The surface that the binder covers on its target, a protein adenylyltransferase, is built around a helix, the loop leading into it and a neighboring strand. It mixes exposed hydrophobic side chains with acidic and basic ones.

Target sequence: MTRIINVKIPGEKIKEFCRRNHITRISLFGSALHGDFREDSDIDLLVEFDPDHIPGLIRLAGMEIELTELLGRKVDLRTPQDLSGYFRQEVMNEAQVQYAEG

The starting design is a helical minibinder of 67 residues: FLEEIKIRIFEIMDKYENSGSRQEAKKALRDYLLEVMKEATEEQKEAIKELLSNEDELMKEYYYYNQ

The two are predicted to dock like this:
Amino acid sequence: MTRIINVKIPGEKIKEFCRRNHITRISLFGSALHGDFREDSDIDLLVEFDPDHIPGLIRLAGMEIELTELLGRKVDLRTPQDLSGYFRQEVMNEAQVQYAEG
Amino acid sequence: FLEEIKIRIFEIMDKYENSGSRQEAKKALRDYLLEVMKEATEEQKEAIKELLSNEDELMKEYYYYNQ
Repeated sequence: MTRIINVKIPGEKIKEFCRRNHITRISLFGSALHGDFREDSDIDLLVEFDPDHIPGLIRLAGMEIELTELLGRKVDLRTPQDLSGYFRQEVMNEAQVQYAEG
Repeated sequence: FLEEIKIRIFEIMDKYENSGSRQEAKKALRDYLLEVMKEATEEQKEAIKELLSNEDELMKEYYYYNQ
């Protein structure tokens, strides 16, 4: 098993998506980074939102649907608050930034 | 079409409101909506996306549904 099944994140489309949805930072984490990414694996994305535009659950699910279409795989969106405190530091340290405002 | 989807969304939210698991509710909504999207026409997909983007309106309907 190799990491050649890495997620290809289209930079311009991701930038547009983030700006439209008030995402200040989006990062890849989880199995896509650790070489056990399978054909049926979800893409795990860590997202940070503008604090003035925090979405609810329905809107988050809608974002996951849209990203699933964009990336061709199921997407799971997590915020730093959603991470288990036990693993949060490791996830934040290992996450690969795909887009950051600035 | 959209009325049926709204009812299913409300049923999923009700199921997980009592369990208290926010992440389980989100995953159930996503999985349901992805199944719907597999068979939807392009016109239906756009209608679903617009429905989900109007979360405030949908939440008003949800609270009426629970009365």

All structures and outcomes here are computed rather than measured, with each effect reflecting how a model judges the predicted interface. Each trial applies one or more swaps to the incumbent, the best design so far.

Trial 1, K26L+R30P+K49H+E55D, is predicted to be deleterious. Binder K26 gives up salt bridges to target E64 and D76, and R30 its bridge to target D42. These positions and position 55 also lose their hydrogen bonds to the target backbone, while H49 replaces a salt bridge to target E69 with a hydrogen bond. Any of these losses could matter, as could a proline within helix 2.

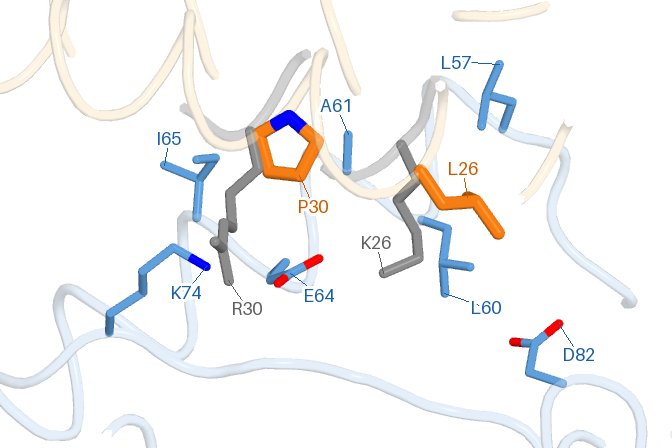
K26L and R30P, with old side chains in gray, new ones in orange and target residues, including L57, E64 and K74, in blue. Throughout, dashed lines are the polar contacts of just the one model drawn; the text follows the consensus of the predictions, so the two can differ.

Trial 2 makes the swap K27R, which is predicted to be neutral. The lysine has no steady contact with the target, and the arginine lies near the like charge of target R78 at no apparent cost. The starting design remains the incumbent.

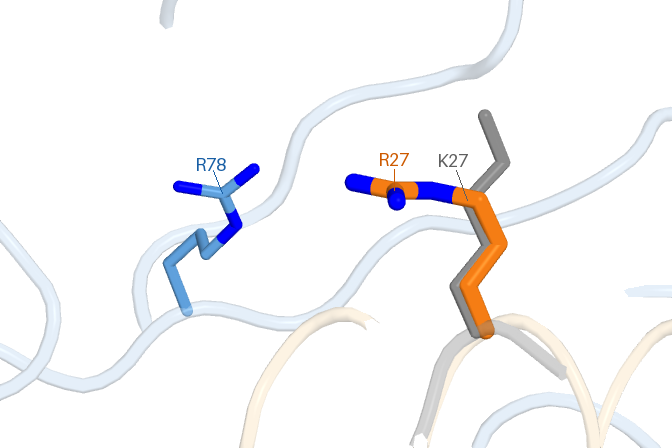
K27R beside target R78.

In trial 3, F1M makes the design more likely to bind, by the model. Neither side chain at the binder's N terminus keeps a contact with the target, so the contacts do not explain the gain. F1M is carried forward.

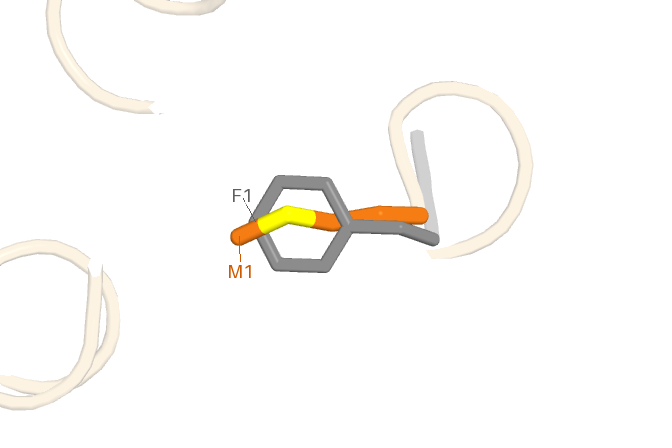
F1M, with no target residue near enough to draw.

Trial 4, E55F, is predicted to be strongly deleterious. From helix 4, binder E55 hydrogen bonds to the backbone of target G56, L57, I58 and R59, where the loop becomes a helix. A carboxylate suits such a site, since the first turn of a helix exposes unpaired amide groups. Phenylalanine touches target I58 but cannot accept these bonds, which probably explains the loss.

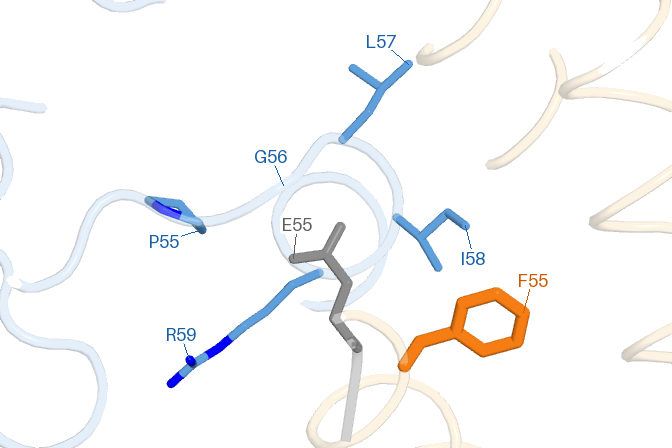
E55F against target residues P55 through R59.

With L58W, trial 5 yields a design less likely to bind, by the model. Both leucine and tryptophan at this helix 4 position rest against target I58, but binder E55 now loses its hydrogen bond to the backbone of target L57. The larger ring may disturb the fit of the nearby glutamate.

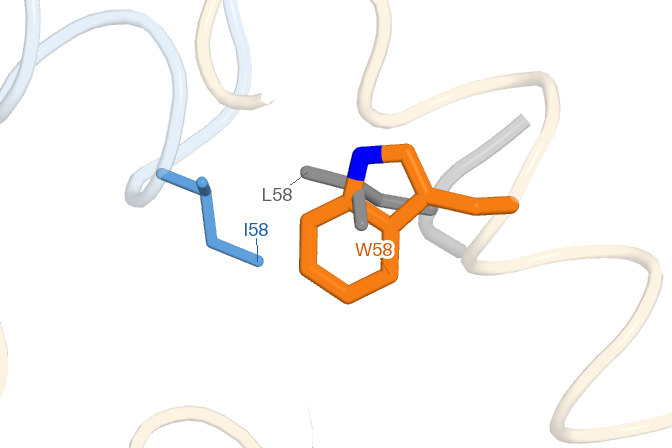
Binder swap L58W next to target I58.

Trial 6 introduces L29M, and the predicted effect is neutral. In helix 2, binder L29 lies against target L57, I58 and A61, and methionine retains I58 and A61. Another hydrophobic side chain of similar size seems to serve equally well, and the incumbent keeps its leucine.

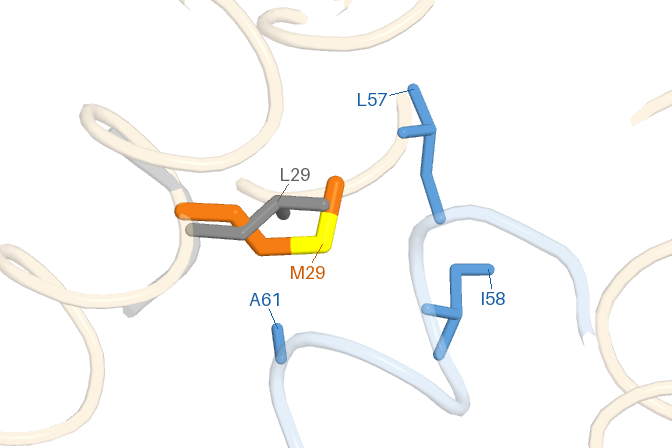
L29M with target L57, I58 and A61.

Trial 7 combines R22Y+D31N+K49Y+E55K and leaves the design far less likely to bind, by the model. Binder Y22 adds contact with target L60, but N31 and Y49 forfeit salt bridges to target K74 and E69, respectively. K55 loses the backbone hydrogen bonds and brings positive charge to a helix end that generally prefers negative charge. Trial 4 makes position 55 a likely contributor, though its share is not isolated here.

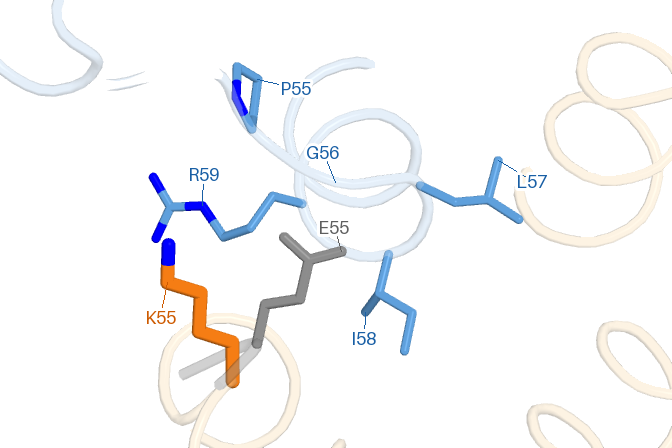
E55K near the target segment from P55 to R59.

For trial 8, L29A+R30Q+K45I+K49S, the prediction is strongly deleterious. Binder A29 no longer reaches target L57, I58 or A61. Q30 preserves the hydrogen bond to the backbone of target V75 but not the salt bridge to D42, and S49 loses the bridge to target E69. Position 45 stays marginal. Hydrophobic contact and charge pairing recede together, so their costs cannot be separated.

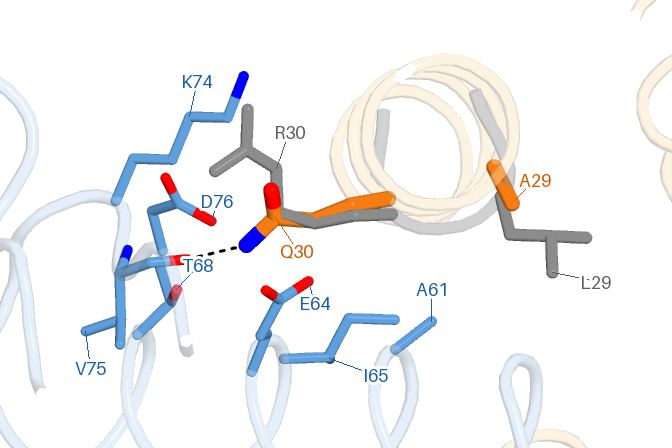
R30Q and L29A, with target residues including A61, E64 and V75.

Trial 9, Q23R+R30K+L34E+E55M, is far less likely to bind than the incumbent, by the model. Binder R23 loses a hydrogen bond to target D82 and sits near the positive R78, while K30 lacks the bridge to target D42. E34 gains a salt bridge to target K74 but leaves I65 and T68. M55, like the earlier phenylalanine, touches target I58 without bonding to the backbone. The new bridge apparently cannot offset these losses.

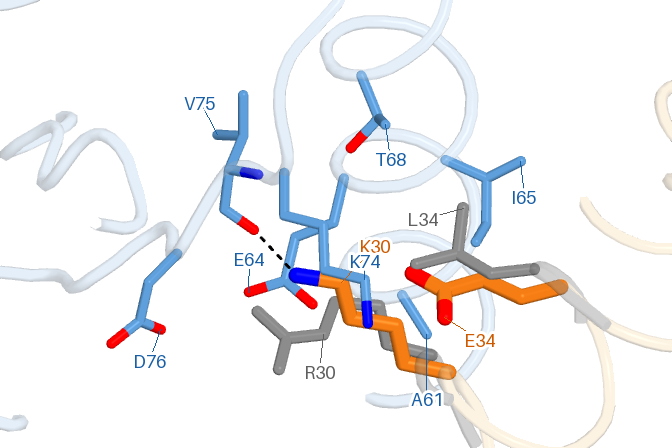
R30K and L34E facing target E64, I65, T68 and K74.

In trial 10, D31F+L34I+K49L+E55D is predicted to be deleterious. Binder F31 and L49 lose the salt bridges to target K74 and E69, and I34 loses target T68, although binder R30 gains bridges to target E64 and D76. D55 keeps the negative charge, yet its backbone hydrogen bonding shrinks to target G56. Aspartate, shorter by a methylene group, may lack the reach of glutamate.

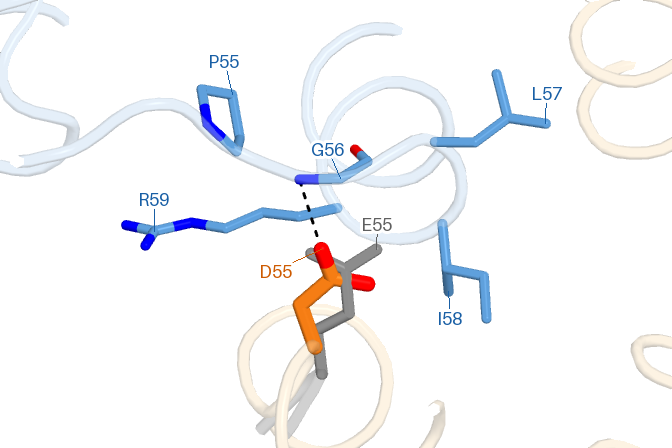
E55D alongside target P55, G56, L57, I58 and R59.

Trial 11 brings K27R+L33P+K45R+S53E, a combination predicted to be beneficial. In helix 3, binder E53 settles against target R59, which serine only grazes, though it also nears the like charge of target E66. P33 keeps contact with target I65, R45 stays peripheral, and R27 approaches target R78. Elsewhere, binder Y16 gains target L57 and binder Q23 loses target D82. Glutamate beside arginine is a plausible source of the gain, but no variant isolates it. All four swaps enter the incumbent.

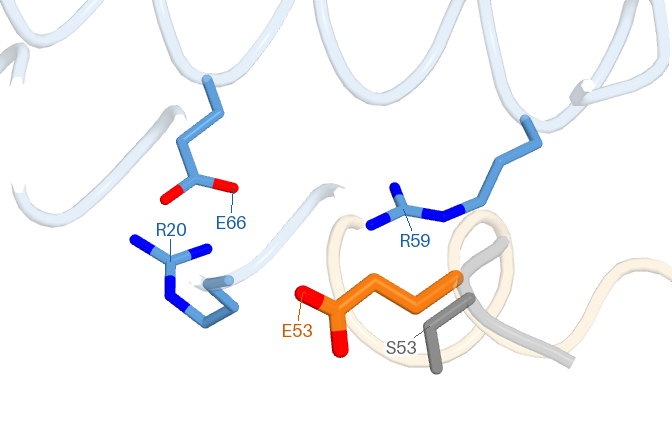
S53E among target R20, R59 and E66.

Trial 12, K26E+L29Y+R30Y+E55D, makes binding far less likely, by the model. The variant cannot be placed reliably on the target, so its contacts are unknown. In the incumbent, K26 pairs with target E64 and D76, and R30 with target D42. Reversing one charge and removing the other would be expected to suit this acidic patch poorly, and the other swaps may add to the cost.

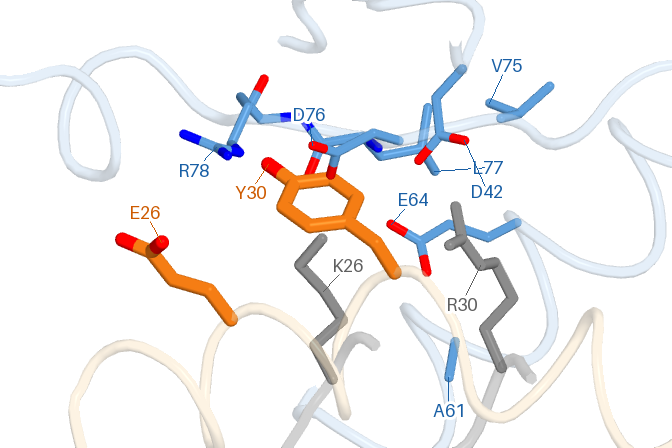
R30Y and K26E, laid onto the earlier design's pose, near target D42, E64 and D76.

The single swap K26Y in trial 13 is predicted to be strongly deleterious. Tyrosine lies against target L60, A61 and E64 and hydrogen bonds to E64, but the salt bridges to E64 and D76 and the bond to the L77 backbone disappear. Binder R30 also trades its bridge to target D42 for one to E64. The site appears to need lysine's charged tip more than added bulk.

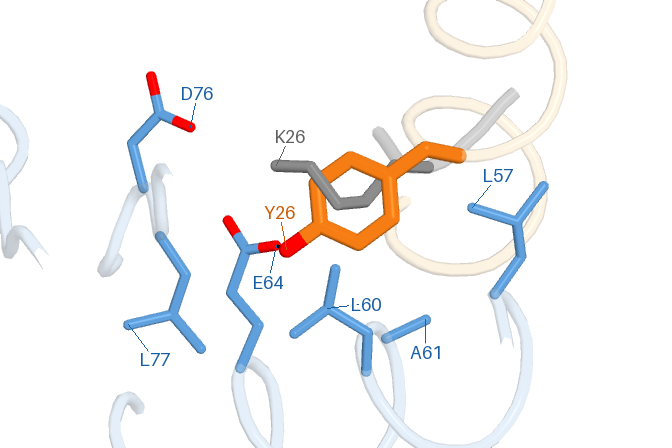
K26Y with target residues including L60, E64, D76 and L77.

Trial 14, N18K, leaves the design about as likely to bind, by the model. Neither residue at this helix 1 position holds a contact with the target, which fits the lack of effect. The swap is not kept.

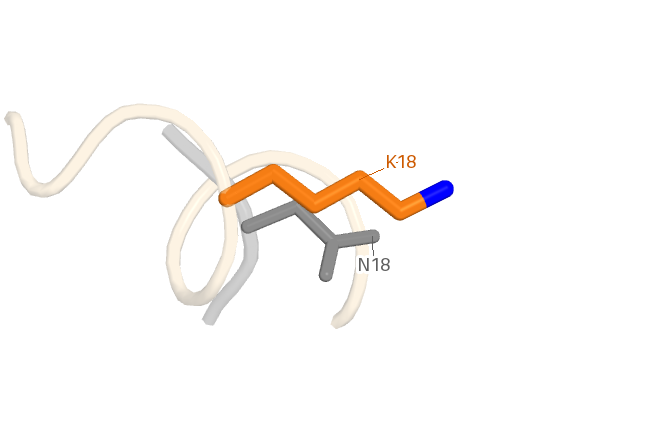
N18K, with no target residue within drawing range.

In trial 15, Y16M+L34W+L52Y+E53F is predicted to be strongly deleterious. Binder W34 retains target T68 but loses I65 and K74. Y52 spreads over target I58, A61, G62 and I65, where leucine meets only G62. M16 and F53 keep their target partners, L57 and R59, although F53 offers the arginine no opposite charge. The large rings may fit poorly despite the wider contact at position 52, but no single swap can be blamed.

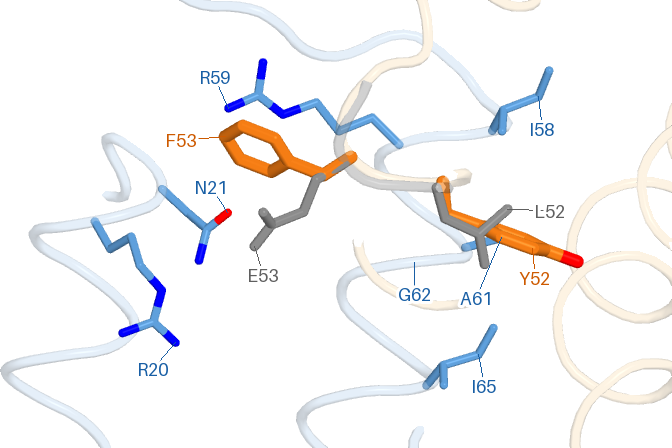
L52Y and E53F near target I58, R59, G62 and I65.

Trial 16, A25L+P33L+R45K+E50K, has a neutral predicted effect. Binder L25 reaches target L57, K45 forms a salt bridge to target E69, L33 keeps target I65, and position 50 remains out of contact. Meanwhile binder Y16 and L29 lose target L57, and binder I9 loses target I58. Gains and losses may cancel, and the incumbent stands.

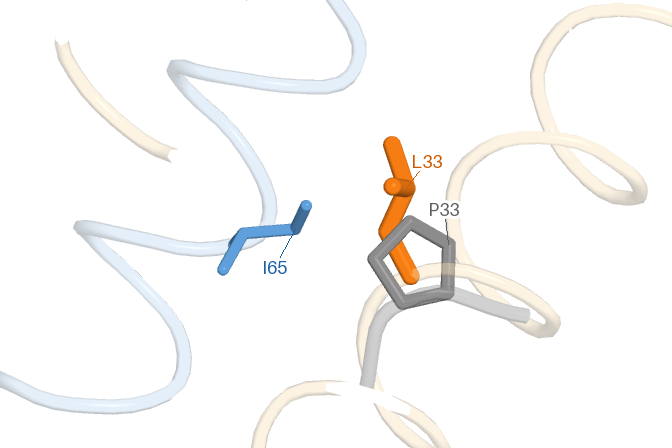
P33L beside target I65.

The best design is therefore that of trial 11, which carries F1M+K27R+L33P+K45R+S53E and is far more likely to bind than the starting design, by the model.

Final sequence: MLEEIKIRIFEIMDKYENSGSRQEAKRALRDYPLEVMKEATEEQREAIKELLENEDELMKEYYYYNQ

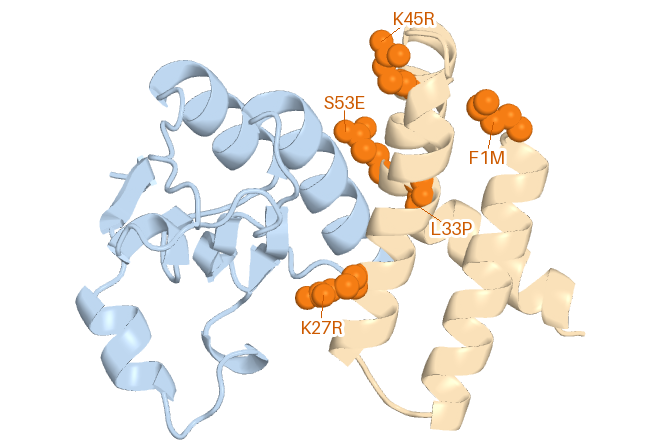
The final complex, with the target in pale blue, the binder in pale orange and side chains that differ from the start as orange spheres.

Against this target, the predictions most clearly favor two charged binder residues, each tested by a single swap. Glutamate at position 55 accepts hydrogen bonds from the target backbone between G56 and R59, and lysine at position 26 pairs with target E64 and D76. Binder R30, D31 and K49 complement target D42, K74 and E69, and binder E53 lies against target R59, but the support for these comes only from combined swaps.

Between the charged sites, the predictions favor hydrophobic side chains of moderate size: leucine or methionine at binder position 29 and leucine at 58 against target I58, with leucines at 34 and 52 over target I65 and G62. They disfavor aromatic replacements at binder positions 26, 55 and 58. On the weaker evidence of combinations, they also disfavor shortening E55 or reversing its charge, trimming L29 to alanine, placing large rings at 34 and 52, and stripping away the surrounding salt bridges.